The target is a site-specific integrase from Alteromonadales.

Target sequence: MFERLPKLGVSPQVIYALKFIALTGCRPIEVTGARWSEFDFVTMLWTIPCERVKQKKGGDRIHKVPITQNMLVMLDELRSAFNYLNSDYVFPSTTSITCAPGQQPIDRHSLSRAVNRKLDQLGVPKFVPHDLRRTLATRLGDSDIGADPIVVEKILNHQLQGMQKVYNLQEYMLKRREALEKWEAKFRV

Starting minibinder: SSEFSFALELVLLKIADAGDPEKFRRAVKAVSELVDLDALREFVRDSKMSDEEKQEYYEILDEAEQ

Structure prediction before any mutation:
């Protein structure tokens, strides 16, 4: 449960964005820029449109992300906390000195600054939010989850090349959902 | 536990995955009261590390708990 976020001196948008990256494996900029209009709660899919996916200019690839139960809880809390802004951003900026609250999403570099300020105080090595995505990639292969490497690649939305692209046309949505559900169950959040 | 404990645990796992047990030792000692050491033991148990590597990390976690 994320109800105590302000106690750390870190905004709830930052903490929830970090948790979203850790639970979904999406890239930090994909998470911080998320819009409510990208979420379909009937199909339980978050669709990242092609202009927000890391790919070559002119690419038309999209990324569909399963909405899990922990994501639903976080999304409900974010909507309750920020619906007064009438913003389409899931993670709205409310502390910018140059923009009205909710006019922009939080800056992905704010995630790095907030975390590293705390890590520096604790004497712990620096990390970047992209590291959460790498840790997910490693852990999904562990014995308790055992996700097939191709399923992990699809979760990470890696662009497949050459023969790998020819052999792997499936999206594996059920297996991706199962892996992410097992992953999120490992946290006491 | 800390609202930040999930991030600290993931940082520690990143250090372990890089194969640097002395850096892991220093980091976990610094944050042992802010993280769930039993959860970290479970991550080690379920990892693809060799049994020898796992034993080294278990010893580090036990030291941090003292």
């Amino acid at each position: 449960m994320f109800e105590r976020l302000p106690k750390l001196g870190v905004s709830p948008q930052v903490i929830y964005a970090l948790k979203f990256i850790a639970l979904t494996g999406c890239r930090p900029i994909e998470v911080t820029g998320a819009r409510w209009s990208e979420f379909d709660f009937v199909t339980m899919l978050w669709t990242i449109p092609c202009e927000r996916v890391k790919q070559k200019k002119g690419g038309d690839r999209i990324h569909k992300v399963p909405i899990t139960q922990n994501m639903l809880v976080m999304l409900d809390e974010l909507r309750s906390a920020f619906n007064y802004l009438n913003s389409d951003y899931v993670f709205p900026s409310t502390t910018s000195i140059t923009c009205a609250p909710g006019q922009q999403p939080i800056d992905r570099h704010s995630l790095s600054r907030a975390v590293n300020r705390k890590l520096d105080q604790l004497g712990v090595p620096k990390f970047v939010p992209h590291d959460l995505r790498r840790t997910l990639a490693t852990r999904l292969g562990d014995s308790d989850i055992g996700a097939d490497p191709i399923v992990v690649e699809k979760i990470l939305n890696h662009q497949l090349q050459g023969m790998q692209k020819v052999y792997n046309l499936q999206e594996y949505m059920l297996k991706r959902r199962e892996a992410l559900e097992k992953w999120e169950a490992k946290f006491r959040v | 536990s800390s609202e930040f404990s999930f991030a600290l645990e993931l940082v520690l796992l990143k250090i372990a995955d890089a194969g640097d047990p002395e850096k892991f030792r220093r980091a976990v000692k610094a944050v042992s009261e802010l993280v769930d050491l039993d959860a970290l033991r479970e991550f080690v148990r379920d990892s693809k590390m060799s049994d020898e590597e796992k034993q080294e990390y278990y010893e580090i976690l036990d030291e941090a708990e003292q």

All structures and changes in binding described here are computed predictions, not measurements.

## Positions 2 and 23

What does S2N + K23R do to the binder? Affinity is expected to stay about the same, so the starting design remains the running best. Position 2 has no lasting target contact as serine or asparagine. On helix 2, arginine rests against the target's P125 just as lysine does.

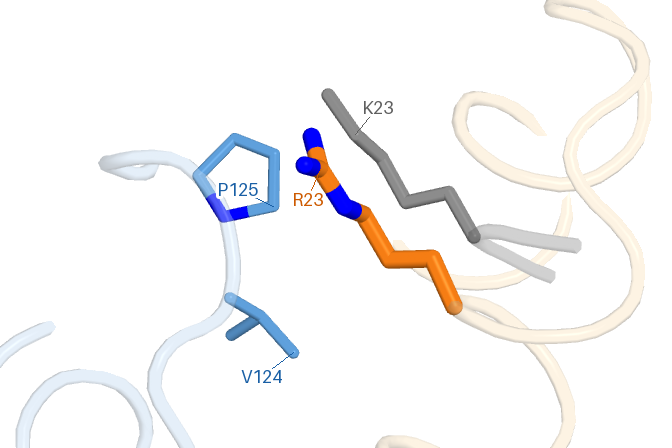
K23R near the target's V124 and P125, with the old side chain gray, the new one orange and target residues blue. Each close-up shows one of several predicted models, with close polar atoms joined by dashes; only those that persist from model to model count as bonds in the text.

## Two aspartates

How does D17S + D36L fare? It is expected to reduce affinity sharply, and no reliable complex emerges. In the running best, D17 on helix 1 forms a salt bridge with the target's R139, and the loop residue D36 forms one with the target's R188. Neither replacement is charged, which may explain the loss.

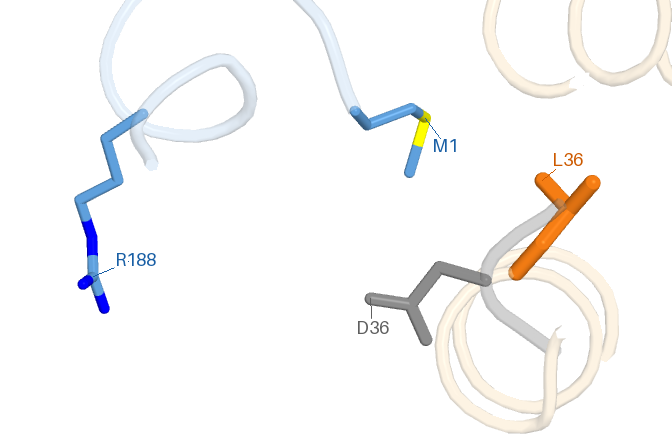
D36L with the target's M1 and R188.

## Histidine and asparagine

What about K14H + D46N? This pair is expected to enhance affinity and becomes the running best. On helix 1, H14 gives up lysine's salt bridge to the target's D131 but lies against both D131 and F127.

On helix 3, D46 pairs with the target's K186 but sits near the like-charged D144. Neutral N46 loses that salt bridge, donates a hydrogen bond to the target's D144 and keeps the backbone bonds with S143. Relieving repulsion plausibly helps, though either replacement could be responsible.

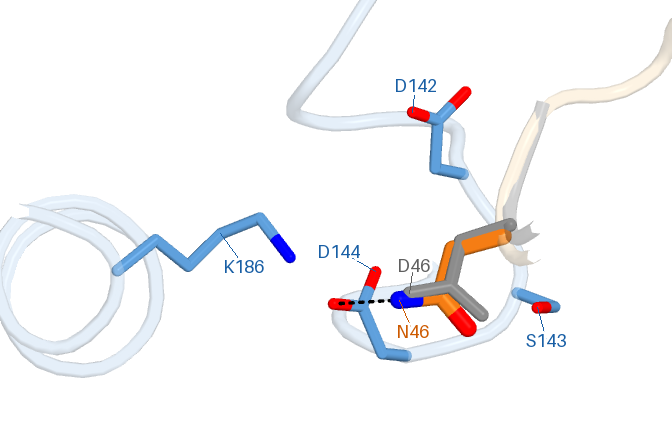
D46N among the target's D142, S143, D144 and K186.

## Two tyrosines and an arginine

Where does F4Y + A30Y + K48R lead? The design is expected to reduce affinity and is set aside. Y4 keeps the target's K118 but trades V115 for V10, while Y30 meets the target's G123 where alanine grazed L122. In the loop, R48 hydrogen-bonds to the backbone of the target's G141. The new contacts apparently fail to compensate, and the binder's H14 also leaves the target's F127.

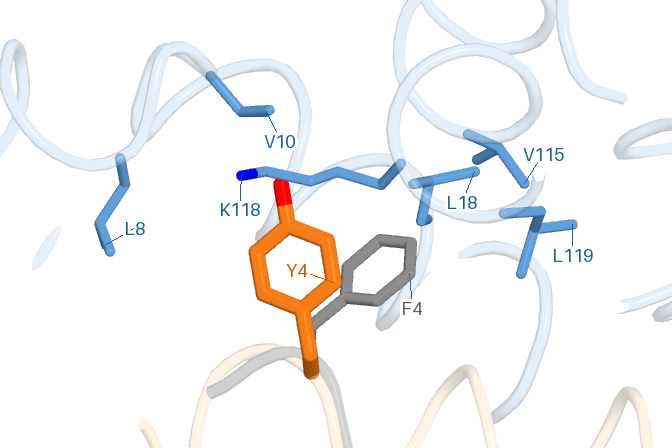
F4Y with the target's L8, V10, L18, V115, K118 and L119.

## Along helix 1

What happens with F6M + L10Y + L13N? A large drop in affinity is expected, with no dependable binding pose. The binder's F6 normally covers the target's K19, A22 and F187, L10 sits against L132, W183 and F187, and L13 brushes T135 and R139. Reshaping this largely nonpolar face while adding polar groups probably spoils its fit.

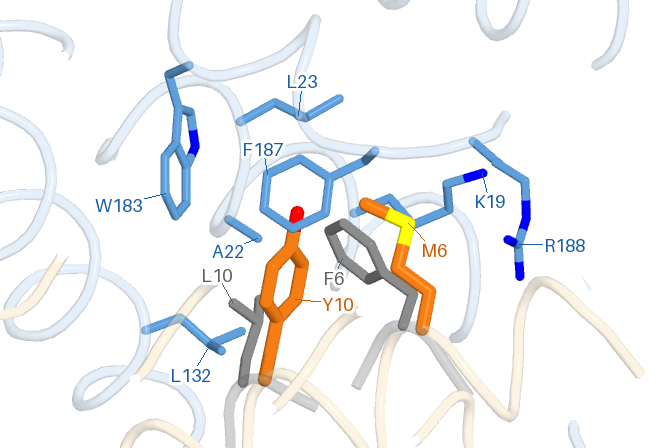
L10Y and F6M near the target's A22, L132, W183 and F187.

## Tyrosine and two acids

And L10Y + V31D + D36E? These too are expected to reduce affinity greatly, leaving the pose uncertain. Tyrosine may be too bulky for leucine's place, and D31 puts a charge where valine touches the target's L122. E36 keeps the charge that pairs with the target's R188, but is longer. Their effects cannot be separated.

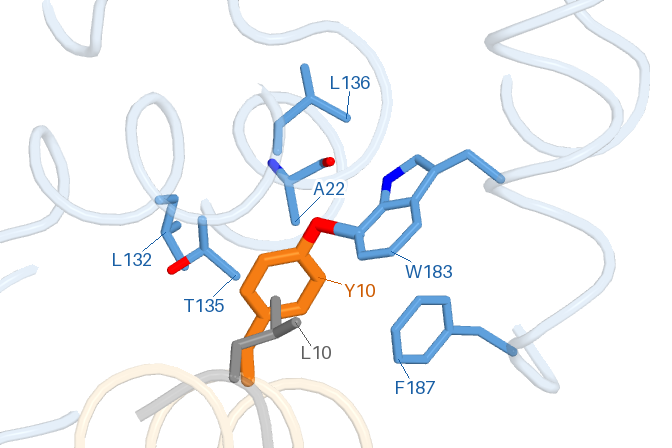
L10Y beside the target's L132, T135, W183 and F187.

## Positions 3, 26 and 37

How does the binder respond to E3F + R26Q + L37I? Enhanced affinity is expected, and all three replacements join the running best. E3 touches the target's I15, whereas F3 reaches L18, K19 and F187, a largely greasy surface suited to an aromatic ring. Nearby, the binder's F6 shifts from the target's K19 and A22 toward W183, and the binder's S5 hydrogen-bonds to R188. Positions 26 and 37 make no lasting target contact before or after, so F3 is the likeliest contributor, though it is not tested alone.

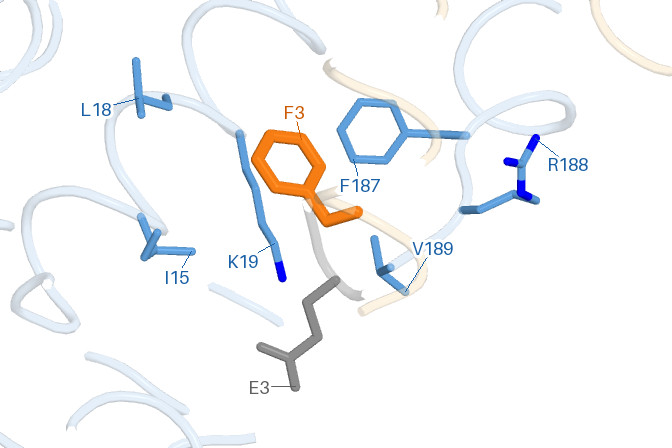
E3F near the target's I15, L18, K19 and F187, with the old binder laid onto the new pose.

## Three alanines

What comes of F3A + V11A + H14A? The trio is expected to reduce affinity substantially. A3 reaches only the target's I15, A11 still touches F127, and A14 merely grazes T135 where histidine met F127 and D131. The shorter side chains likely leave too much surface uncovered.

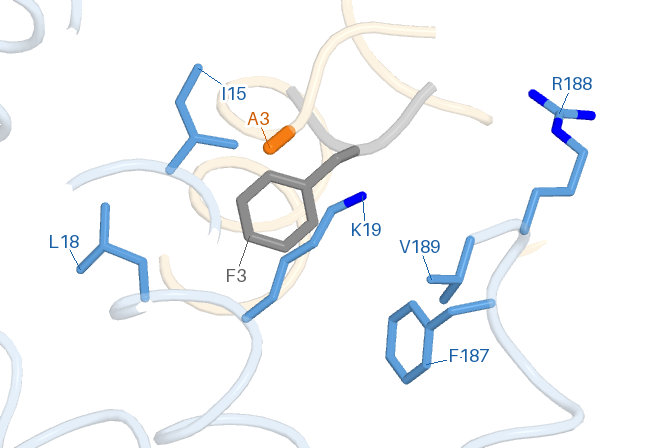
F3A with the target's I15, L18, K19 and F187.

## Nonpolar exchanges

What is the effect of F3A + L10M + V11L? Affinity is expected to fall, though less steeply. M10 keeps leucine's contacts with the target's L132, T135 and W183 and adds A22, while L11 moves from the target's F127 to L119. A3 again gives up the target's L18, K19 and F187, consistent with the ring at position 3 mattering.

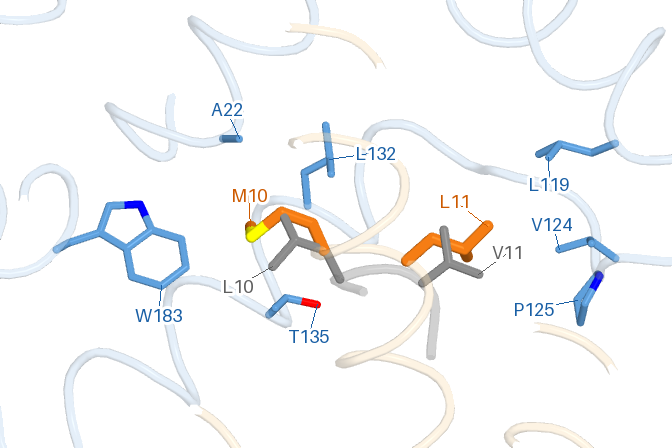
L10M and V11L near the target's A22, L119, L132, T135 and W183.

## Positions 14, 15 and 43

How about H14F + I15S + F43Y? This is expected to reduce affinity severely, and the complex cannot be placed with confidence. F14 cannot hydrogen-bond to the target's D131, and S15 removes the nonpolar bulk that rests on the target's P125. On helix 3, Y43 adds a hydroxyl to a ring lying against the target's R139 and K186. Any of these could contribute.

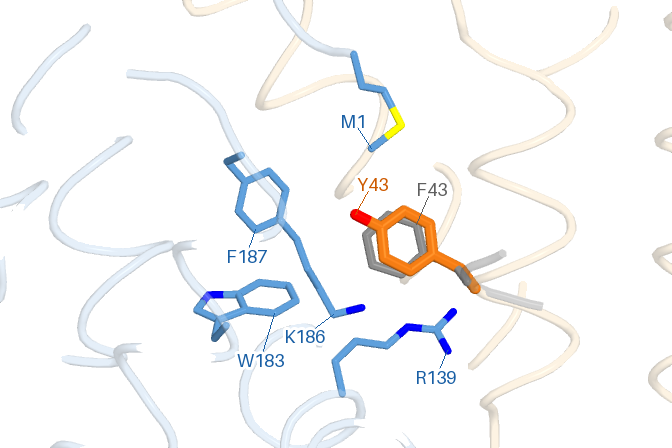
F43Y with the target's R139, W183, K186 and F187.

## Tryptophan, lysine and glutamine

What does F3W + L10K + A27Q bring? Much lower affinity is expected, again without a trustworthy pose. K10 brings a charge to the spot where leucine meets the target's L132, T135 and W183, making it a natural suspect. W3 also enlarges the ring beside the target's L18, and Q27 adds bulk near its V124 and P125.

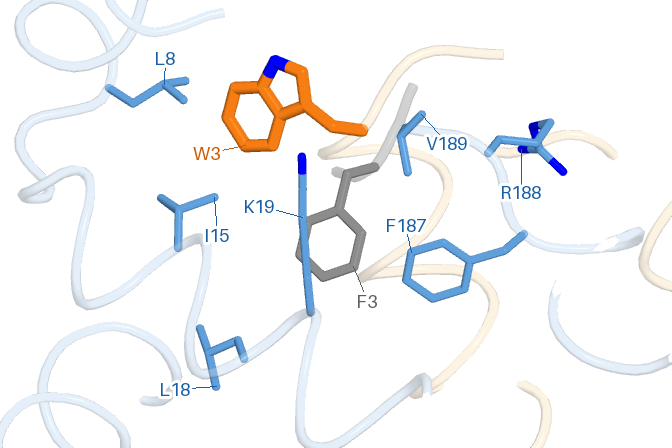
F3W near the target's L18, K19 and F187, with the variant laid onto the earlier design's pose.

## Two leucines and a lysine

Where does F6L + A27K + F43L land? It is expected to reduce affinity considerably. F6 spans the target's W183, K186, F187 and R188, but L6 retains only F187. L43 keeps the target's K186 and trades R139 for F187, while K27 leans on P125. Leucine may be a poor stand-in for a broad, flat ring here.

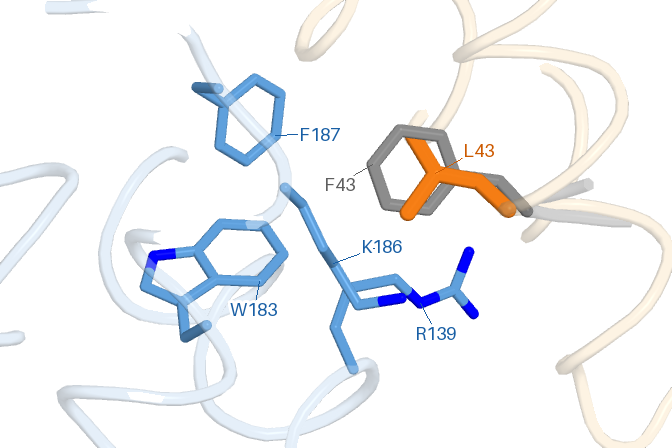
F43L beside the target's R139, W183, K186 and F187.

## Two asparagines and a methionine

What follows from F6N + E9M + L10N? A steep loss of affinity is expected, and no convincing complex forms. M9 removes glutamate's salt bridge with the target's R188. The asparagines replace nonpolar side chains around the target's L132, W183 and F187, where burying amides would probably be costly.

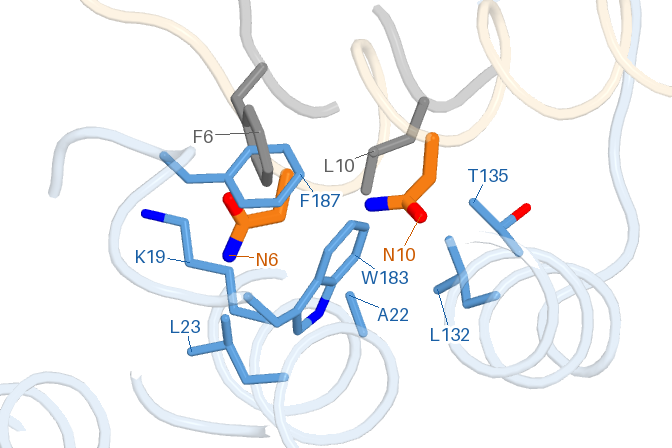
L10N and F6N near the target's A22, L132, W183 and F187.

## Positions 7, 9 and 11

What about A7L + E9M + V11I? Together they are expected to enhance affinity, giving a new running best. A7 has no steady contact, but L7 reaches the target's V115, F127 and L132. I11 keeps valine's contact with the target's F127 and adds L119, and the binder's F4 gains the target's L8 and L119. M9 loses the salt bridge to the target's R188 and finds no other partner. Fuller hydrophobic packing seems to outweigh that loss.

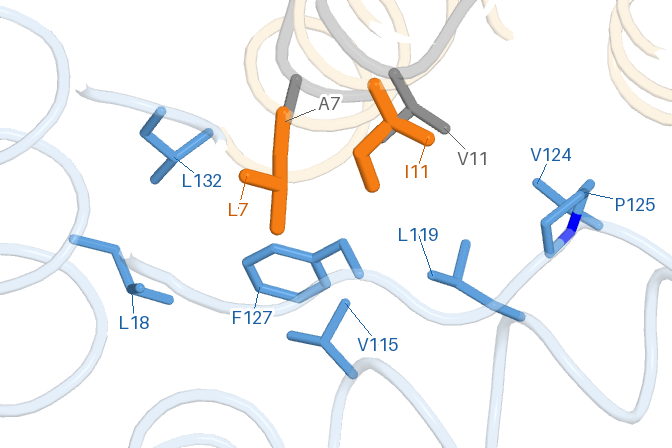
V11I and A7L among the target's V115, L119, F127 and L132.

## Two methionines and an alanine

How does F6M + L10A + L13M compare? It is expected to reduce affinity by a wide margin. M6 holds the target's L23 and F187 but loses K19 and A22. A10 makes a backbone hydrogen bond to the target's T135 but abandons L132, W183 and F187, and M13 only skims T135 and R139. Lost packing at positions 6 and 10 is the likely cost.

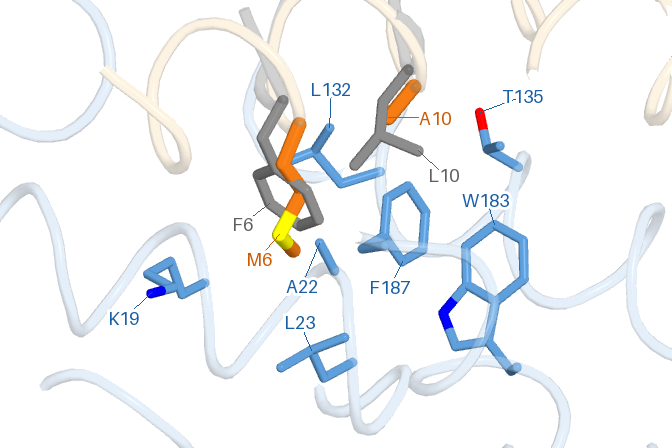
F6M and L10A with the target's K19, A22, L23, L132, W183 and F187.

## Leucine to isoleucine

What does L7I + L13I change? Affinity is expected to be essentially unchanged, and the running best stands. I7 keeps the target's F127 and L132 but releases V115, which the binder's F3 picks up. I13 keeps the target's T135 and adds R139. Similar size and greasiness seem to suffice.

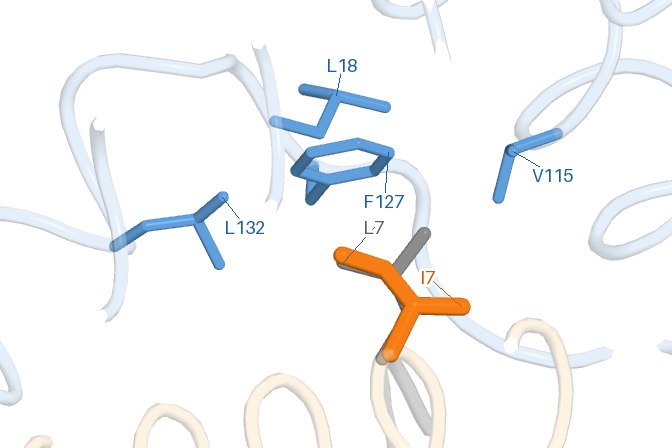
L7I with the target's L18, V115, F127 and L132.

## The loop after helix 3

What happens with S47E + K48Y? The pair is expected to reduce affinity strongly. Both old residues make only glancing contact, whereas E47 makes a backbone hydrogen bond with the target's D142 and Y48 bonds to the backbone of its G141. However, the binder's N46 loses its backbone-to-backbone bond with the target's S143, F43 leaves W183, and L7 leaves L132. The new loop contacts may pull the binder out of position, and E47 adds an acid beside an acidic target loop.

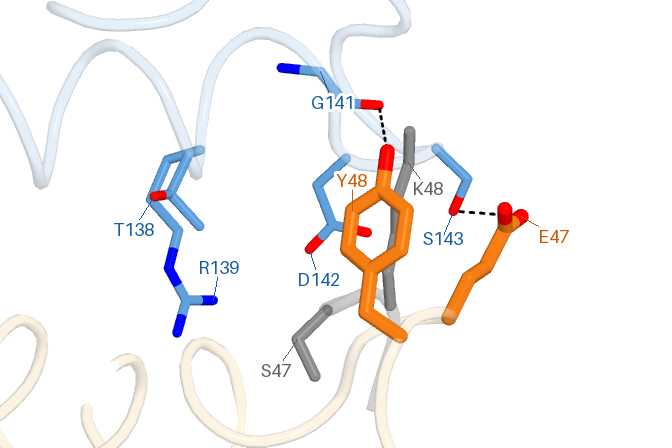
K48Y and S47E near the target's R139, G141, D142 and S143.

## Aspartate and valine

How does L13D + L34V turn out? It is expected to reduce affinity markedly. D13 forms a salt bridge with the target's R139 but gives up leucine's packing on T135, and V34 loses a faint contact with the target's L122. The binder's F4, L7 and F43 also shed contacts, so the new charge pair may come at the expense of the wider fit.

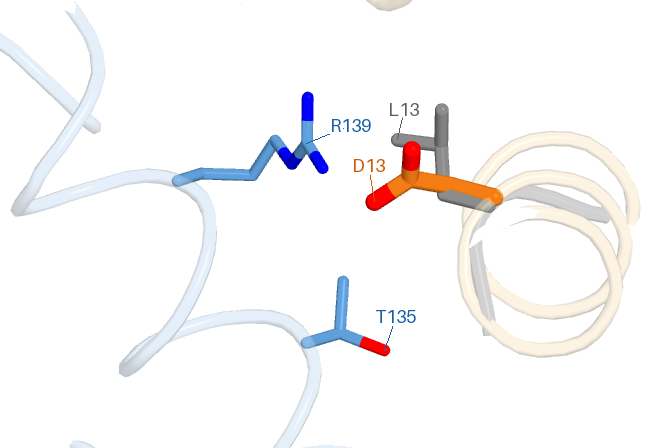
L13D with the target's T135 and R139.

## What this target wants

The best design overall carries E3F + A7L + E9M + V11I + K14H + R26Q + L37I + D46N. It has a confidently modelled interface and is expected to bind far more tightly than the start.

Final sequence: SSFFSFLLMLILLHIADAGDPEKFRQAVKAVSELVDIDALREFVRNSKMSDEEKQEYYEILDEAEQ

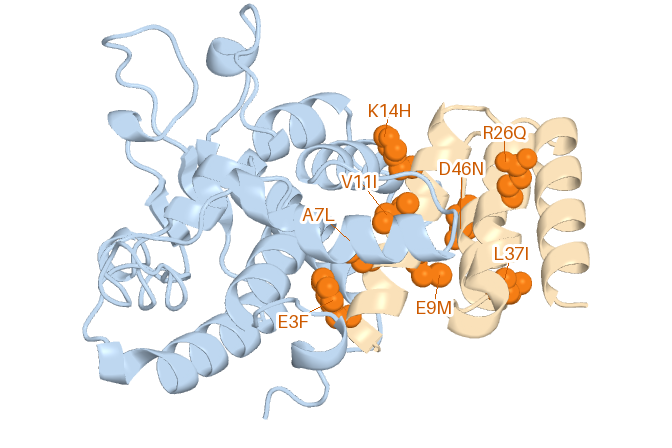
The final complex, with the target pale blue, the binder pale orange and side chains that differ from the start as orange spheres.

The predictions favor a continuous hydrophobic face on helix 1, though every design combines replacements, so single-position preferences are inferences. Phenylalanines at binder positions 3, 4 and 6 cover the target's L18, L119, A22 and F187. Leucine or isoleucine at 7, leucine at 10 and isoleucine at 11 fill the surface around the target's V115, F127, L132 and W183. Position 13 takes leucine or isoleucine against the target's T135. The binder's I15, V31 and F43 extend the packing to the target's P125, L122 and W183.

At the edges, the predictions favor binder H14 beside the target's D131, D17 paired with its R139, and neutral N46 bonded to its S143 and D144. They disfavor shrinking the binder's aromatic rings, placing polar or charged groups on its hydrophobic face, and adding loop bonds or salt bridges at the expense of existing packing.